The target was the single-stranded DNA binding protein Ssb-like OB fold domain-containing protein from Dimargaritaceae.

Target sequence: MSGFSGGGPRTIPVGDLRPMLRGFECEVIIIEVPHEPVITRDKMKIYTFLVADTTGSILMSLWGEMGEHFRVGDIVHITGGEARLFKGSLQLTVLKYGSVKRVGEHTKQYVERPNMSTFQWTSDPDQPGPLRPVLPPAA

Starting binder sequence: DRIFKQFLEILGDFFDIFKKNGPDMFKIQVDDLRDEFKLYYGNDPEKMKIFEETVALIEKAYKELQ

In silico complex, binder last:
């Protein structure tokens, strides 16, 4: 996007998230906790939430204390957001100097599709640059 | 190459986040990052070498903090 000025924080809708976007803001509602936190051998907890806005949904991973105390229905504002692949699945995370703050509950409109964590992501061998999303294979 | 530099920045962020919070989490995150890096640069031996050298330097620095 040649029109991006680089000034001020940018807000990115969930449906526009792509691998390797960093430093953005977004606001989402937690619509599901798909599983219990994963606990590493170091006793670090990895919390996973399905979150959404009016453009799509995505898995969000929060680590340790950052991920405690959130539940379905919470509306959270993220600063310093990051989108990265985990096992090929796009996930929303938060940079070390970013934040996740609860700003409300239950009153945000959202959509469940597209779920940005369900796409596969491929390189274009003819063009260097960002990965491209590919439709999931038919089940 | 901005995406390549971002990968190196992410490695530095992992060191800062996990130097006090767990070597197991650091290894998990680096392994995932390596898989993602290979989608961009798996066929680029110079960048693969720089990536792995950077990981090794961070691992050495991490051990020196113990």
């Amino acid at each position: 996007m040649s029109g991006f000025s680089g000034g001020g924080p940018r807000t990115i809708p969930v449906g526009d998230l792509r691998p390797m976007l960093r430093g953005f803001e977004c606001e989402v509602i937690i619509i599901e906790v798909p599983h219990e936190p994963v606990i590493t051998r170091d006793k670090m907890k990895i919390y996973t939430f399905l979150v959404a806005d009016t453009t799509g949904s995505i898995l969000m991973s929060l680590w340790g204390e950052m991920g405690e105390h959130f539940r379905v229905g919470d509306i959270v504002h993220i600063t310093g957001g990051e989108a990265r692949l985990f096992k090929g699945s796009l996930q929303l995370t938060v940079l070390k100097y970013g934040s996740v703050k609860r700003v409300g509950e239950h009153t945000k409109q959202y959509v469940e599709r597209p779920n940005m964590s369900t796409f596969q992501w491929t390189s274009d061998p003819d063009q260097p640059g960002p990965l491209r999303p590919v439709l999931p294979p038919a089940a | 190459d901005r995406i390549f530099k971002q990968f190196l920045e992410i490695l530095g962020d992992f060191f800062d986040i996990f130097k006090k919070n767990g070597p197991d989490m650091f290894k998990i995150q680096v392994d995932d990052l390596r898989d993602e890096f290979k989608l961009y640069y798996g066929n680029d031996p110079e960048k693969m070498k720089i990536f792995e050298e950077t990981v090794a330097l961070i691992e050495k620095a991490y051990k020196e903090l113990q």

All structures were computed models of the target with a binder, and all binding outcomes were predicted from them rather than measured.

## Step 1: L57S

The substitution L57S left predicted affinity essentially unchanged. Neither leucine nor serine at this position in binder helix 3 made steady contact with the target, which may explain the indifference. The starting design remained the template.

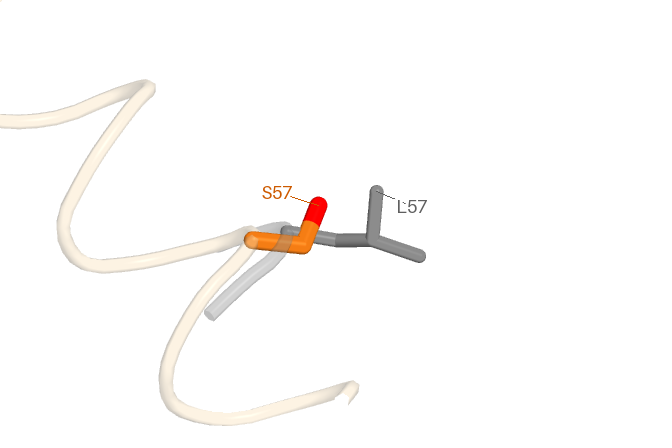
L57S is shown with no target residue near enough to draw; in close-ups the old side chain is gray, the new one orange and target residues blue. The close-ups each come from a single predicted structure, whose polar contacts are dashed; the text counts only contacts that most of the models share.

## Step 2: E36W

Predicted affinity fell sharply with E36W. From binder helix 2, E36 had formed a salt bridge with target R84, packed against target L85 and hydrogen-bonded to its backbone. Tryptophan lacked the charge and shape for that arrangement, and the variant could not be placed reliably on the target.

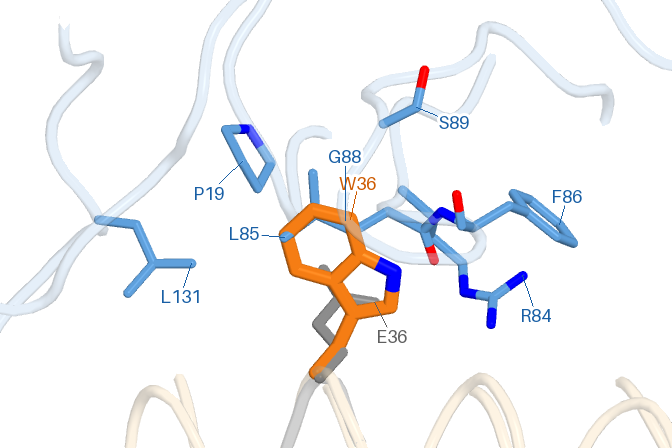
E36W is overlaid on the earlier design's pose, near target R84, L85 and F86.

## Step 3: E36Y

E36Y was also strongly disfavored by the calculation, and its binding mode was uncertain. Tyrosine offered a hydroxyl for hydrogen bonding, but on a rigid, uncharged ring that was presumably a poor replacement for the carboxylate beside target R84.

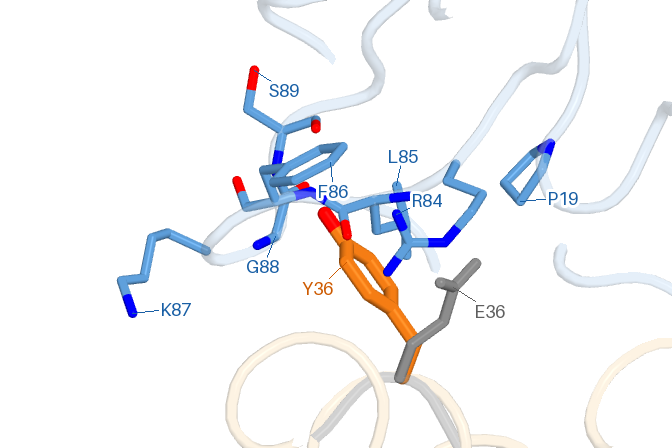
E36Y is overlaid on the earlier design's pose, near target R84, L85 and F86.

## Step 4: E36D

The E36D variant was expected to be a much weaker binder, again without a dependable pose. Aspartate kept the charge but was one methylene shorter, suggesting that reaching target R84 and L85 required glutamate's length too. The template retained E36.

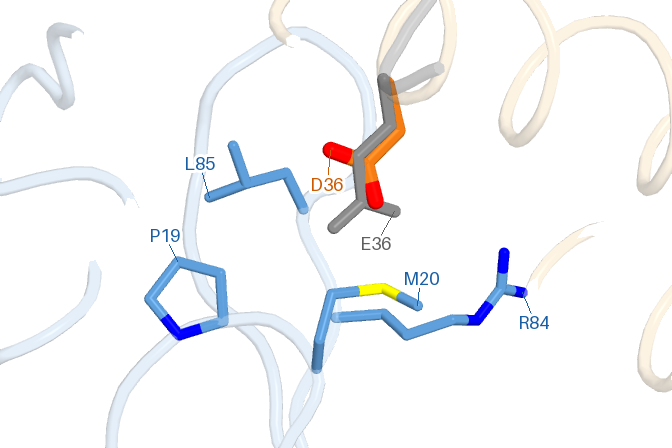
E36D is shown with target P19, M20, R84 and L85.

## Step 5: I58V

Predicted affinity rose with I58V. Neither residue at this helix 3 position touched the target consistently, but contacts changed elsewhere. Binder Q6 gained a hydrogen bond to the backbone of target M20, and binder I10 and F18 packed against target R84 and M44, respectively. Binder D32 lost its salt bridge and packing with target K87.

Removing a methyl group may have let the helices settle differently, although the contacts did not establish a cause. This variant became the template.

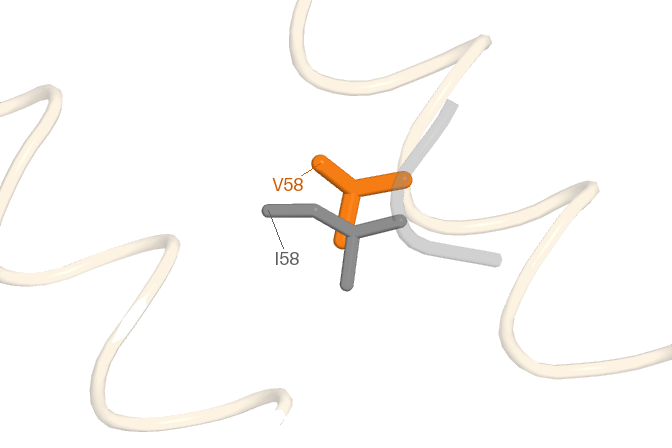
I58V is shown with no target residue close enough to draw.

## Step 6: F14R

The calculation strongly disfavored F14R. In binder helix 1, F14 had only grazed target W63 and R84, yet its replacement left no trustworthy model of the complex. The phenylalanine may have supported the binder's own packing, a role poorly suited to a charged side chain.

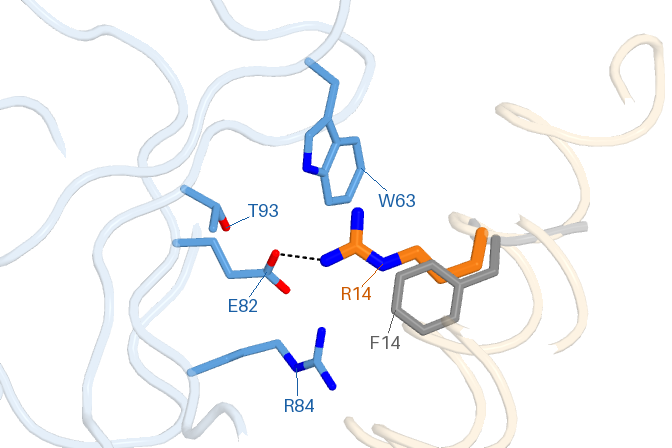
F14R is shown with target W63, E82, R84 and T93.

## Step 7: G22R

G22R brought a large fall in predicted affinity. The glycine, in the loop before binder helix 2, had scarcely met target D42, whereas arginine packed against target D42 and M44. Other contacts also formed, but binder Q6 lost its hold on target M20, and binder I10 left target R84.

The added contacts did not account for the outcome. Glycine permits backbone angles that other residues resist, and the loop may have needed that freedom.

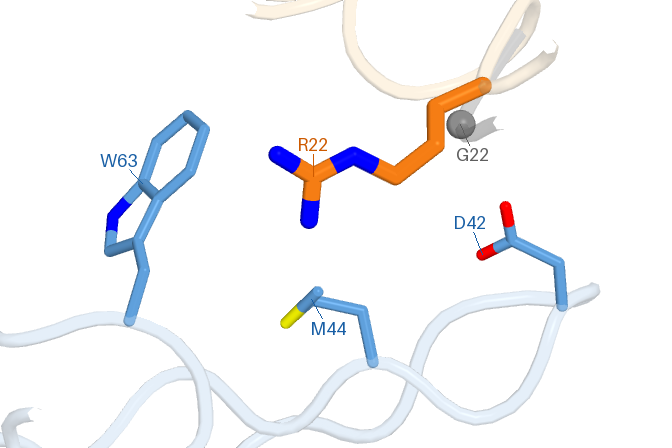
G22R is shown with target D42, M44 and W63.

## Step 8: Y40L

With Y40L, the design was expected to be a weaker binder. Y40, in binder helix 2, had packed against target loop residues M20, G129 and L131, while leucine reached only L131. Despite some gains elsewhere, the salt bridge from binder E9 to target R22 also disappeared. The broad aromatic ring seemed better able to span these loops, and Y40 stayed.

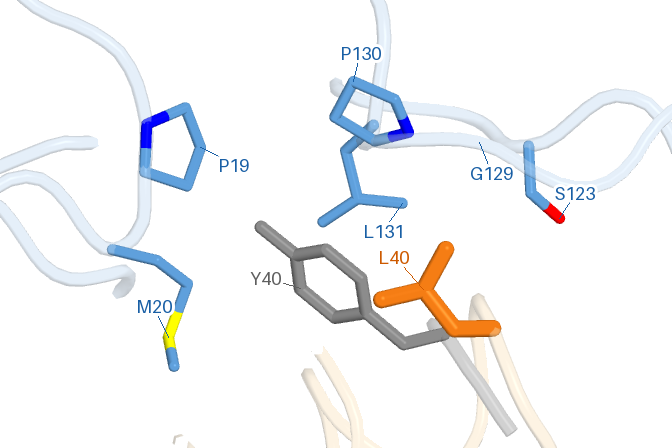
Y40L is shown with target residues including M20, G129, P130 and L131.

## Step 9: D32N

D32N was favored by the calculation. In the template, D32 in helix 2 had formed a salt bridge with target R84, packed against target F86 and hydrogen-bonded to the backbone of target K87. Asparagine gave up the salt bridge, kept the other contacts and added a hydrogen bond to the backbone of target L85.

An amide can donate as well as accept hydrogen bonds, which probably suited this exposed backbone. The new template carried both I58V and D32N.

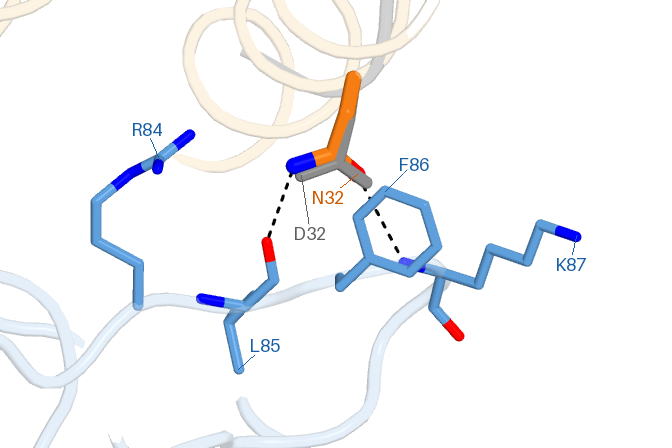
D32N is shown with target R84, L85, F86 and K87.

## Step 10: P23K

Predicted affinity dropped steeply with P23K. At the start of binder helix 2, proline had packed against target D42. Lysine made no lasting target contact despite its complementary charge, and nearby binder M25 lost its backbone hydrogen bond to D42. Proline's rigidity may have held this end of the helix in position.

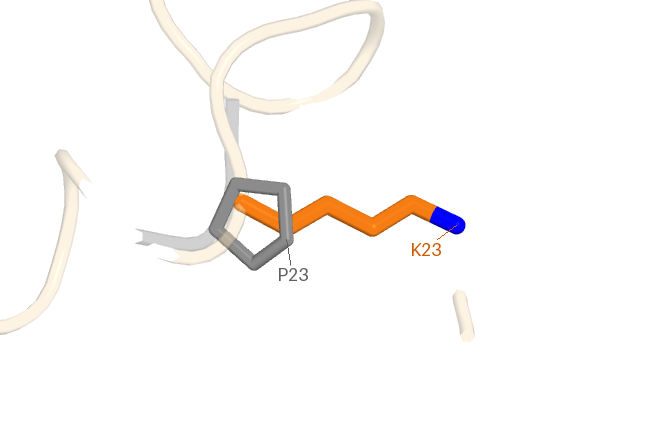
P23K is shown with the old binder overlaid on the new pose and no target residue near enough to draw.

## Step 11: D24W

D24W was expected to make a far weaker binder. D24, early in binder helix 2, had packed against target T40 and R41 and hydrogen-bonded to the R41 backbone, while its own backbone bonded to target D42. Tryptophan made no steady contact, and the binder shifted on the target. A small hydrogen-bond acceptor apparently fitted here, even beside the like charge of D42.

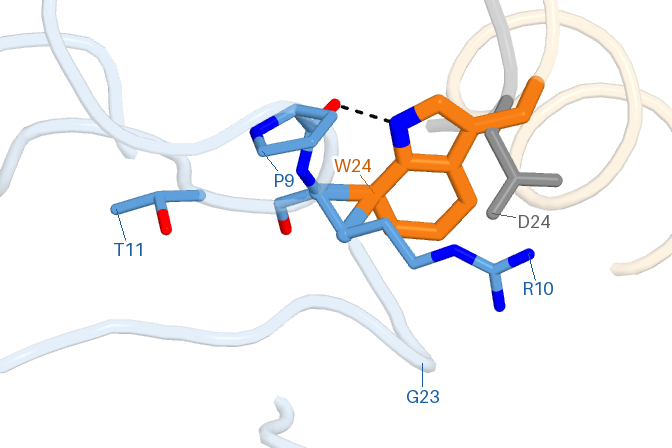
D24W is shown with the old binder overlaid on the new pose, near target P9, R10, T11 and G23.

## Step 12: D13E

The calculation was about neutral toward D13E. D13, in binder helix 1, had formed salt bridges with target R22 and K96. Glutamate kept the bridge to R22, but lost K96 and approached the like charge of target E82. These changes did not explain the even outcome, and the template kept D13.

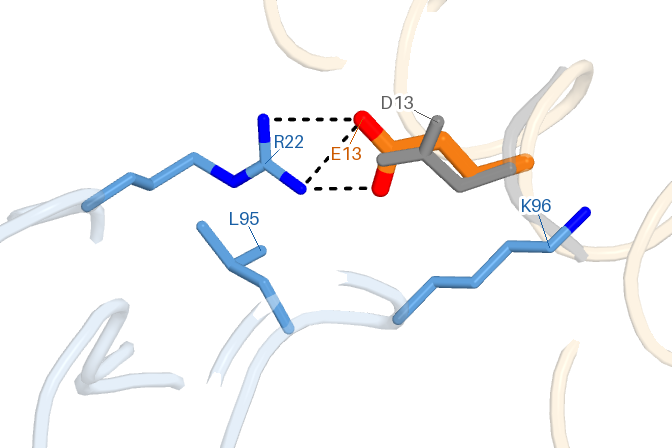
D13E is shown with target R22, L95 and K96.

## Step 13: E36Q

E36Q lowered predicted affinity greatly and left the pose unresolved. Glutamine matched glutamate's length but could not form its salt bridge with target R84. Together with the aspartate and aromatic variants, this suggested that the position needed both charge and reach.

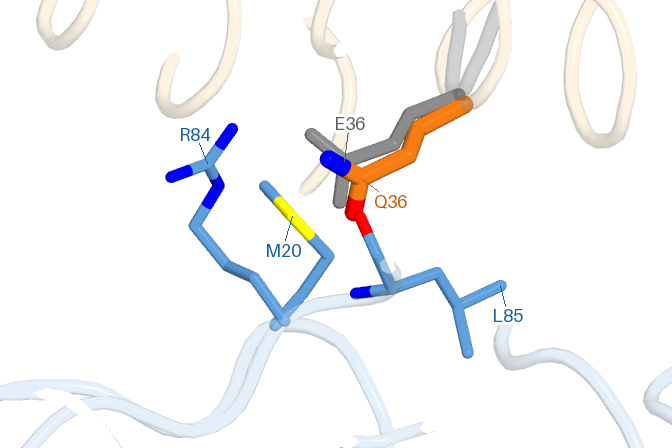
E36Q is overlaid on the earlier design's pose, near target M20, R84 and L85.

## Step 14: F14D

Predicted affinity fell with F14D. Aspartate only brushed target R22, replacing phenylalanine's faint contacts with target W63 and R84. Binder E9 and D13 lost their salt bridges to target R22, and binder I10 left target M20. Since either charge was disfavored here, the hydrophobic ring probably helped position helix 1.

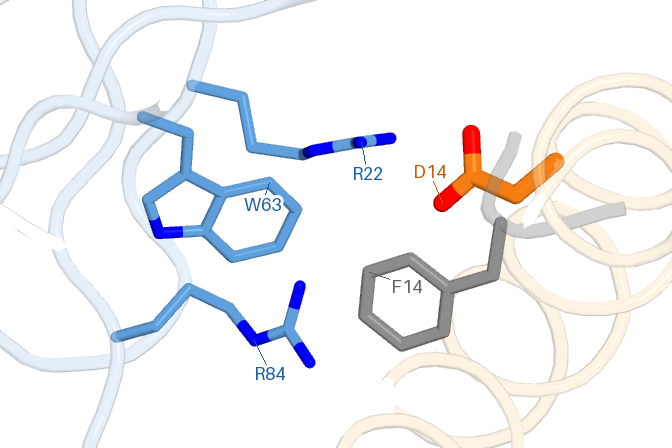
F14D is shown with target R22, W63 and R84.

## Step 15: P23L

P23L was heavily disfavored by the calculation. A backbone hydrogen bond to target D42 replaced proline's packing there, and binder F18 lost contact with target M44. These modest changes hardly explained so large an effect, but the results for leucine and lysine both pointed to a need for proline's constrained backbone.

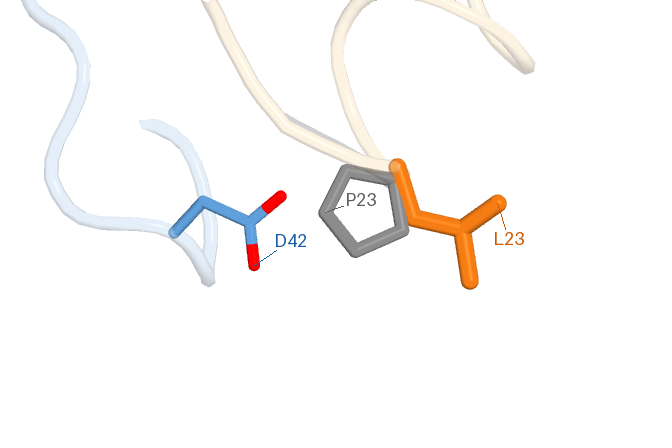
P23L is shown with target D42.

## Step 16: L33Q

The L33Q variant was expected to bind much more weakly. Both residues at this helix 2 position made only glancing contact with target R84. Binder Q29 gained a hydrogen bond to R84, but binder I10 lost its packing against target M20 and R84, and binder E9 its salt bridge to target R22. Leucine may have supported helix 1 from within the binder. The template was unchanged.

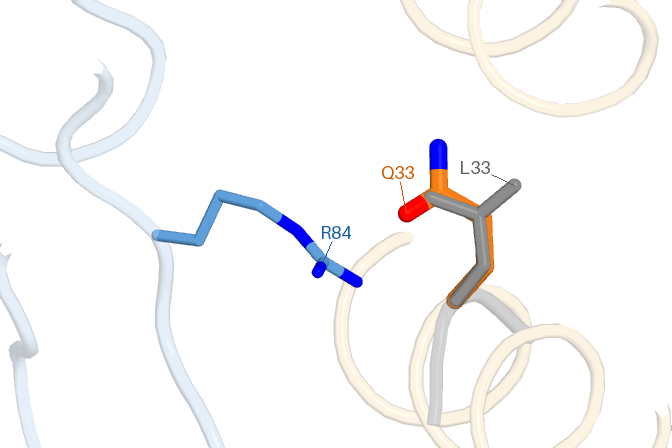
L33Q is shown with target R84.

## The final design

The best design combined I58V and D32N. Its predicted affinity was far above that of the starting design, and its interface was modeled with confidence.

Final binder sequence: DRIFKQFLEILGDFFDIFKKNGPDMFKIQVDNLRDEFKLYYGNDPEKMKIFEETVALVEKAYKELQ

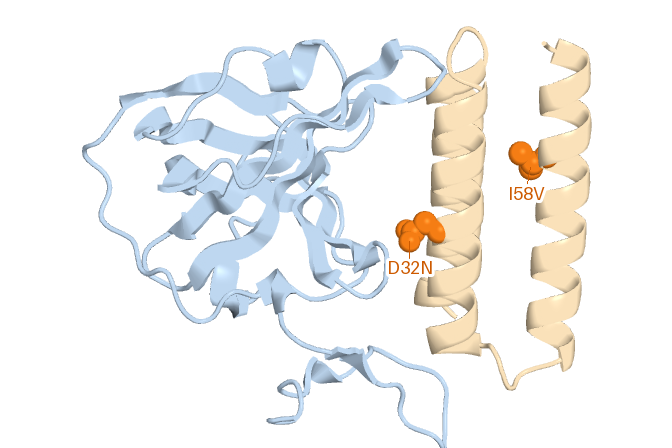
The whole final complex is shown with the target pale blue, the binder pale orange and side chains that differ from the start as orange spheres.

## What the target wanted

Along target residues 84 to 87, the predictions favored glutamate at binder position 36, reaching R84 and the L85 backbone, and a neutral amide at position 32. At the target loop containing R41 and D42, they favored the binder's G22, P23 and D24, combining a flexible turn, a rigid helix start and a small acceptor. Aromatic binder Y40 covered target M20, G129 and L131.

Binder E9, D13 and D16 supplied acidic partners for target R22 and K96. Binder F7 and I10 packed against target M20, and binder F18 and M25 against target M44 and W63. Of these binder positions, only 13 was varied, and it tolerated glutamate.

Behind the interface, the predictions favored hydrophobic F14 and L33 in the binder, and valine over isoleucine at position 58. They argued against charged or polar replacements for F14 and L33, larger side chains at binder positions 22 to 24, shrinking Y40 to leucine, and altering the length or charge of E36.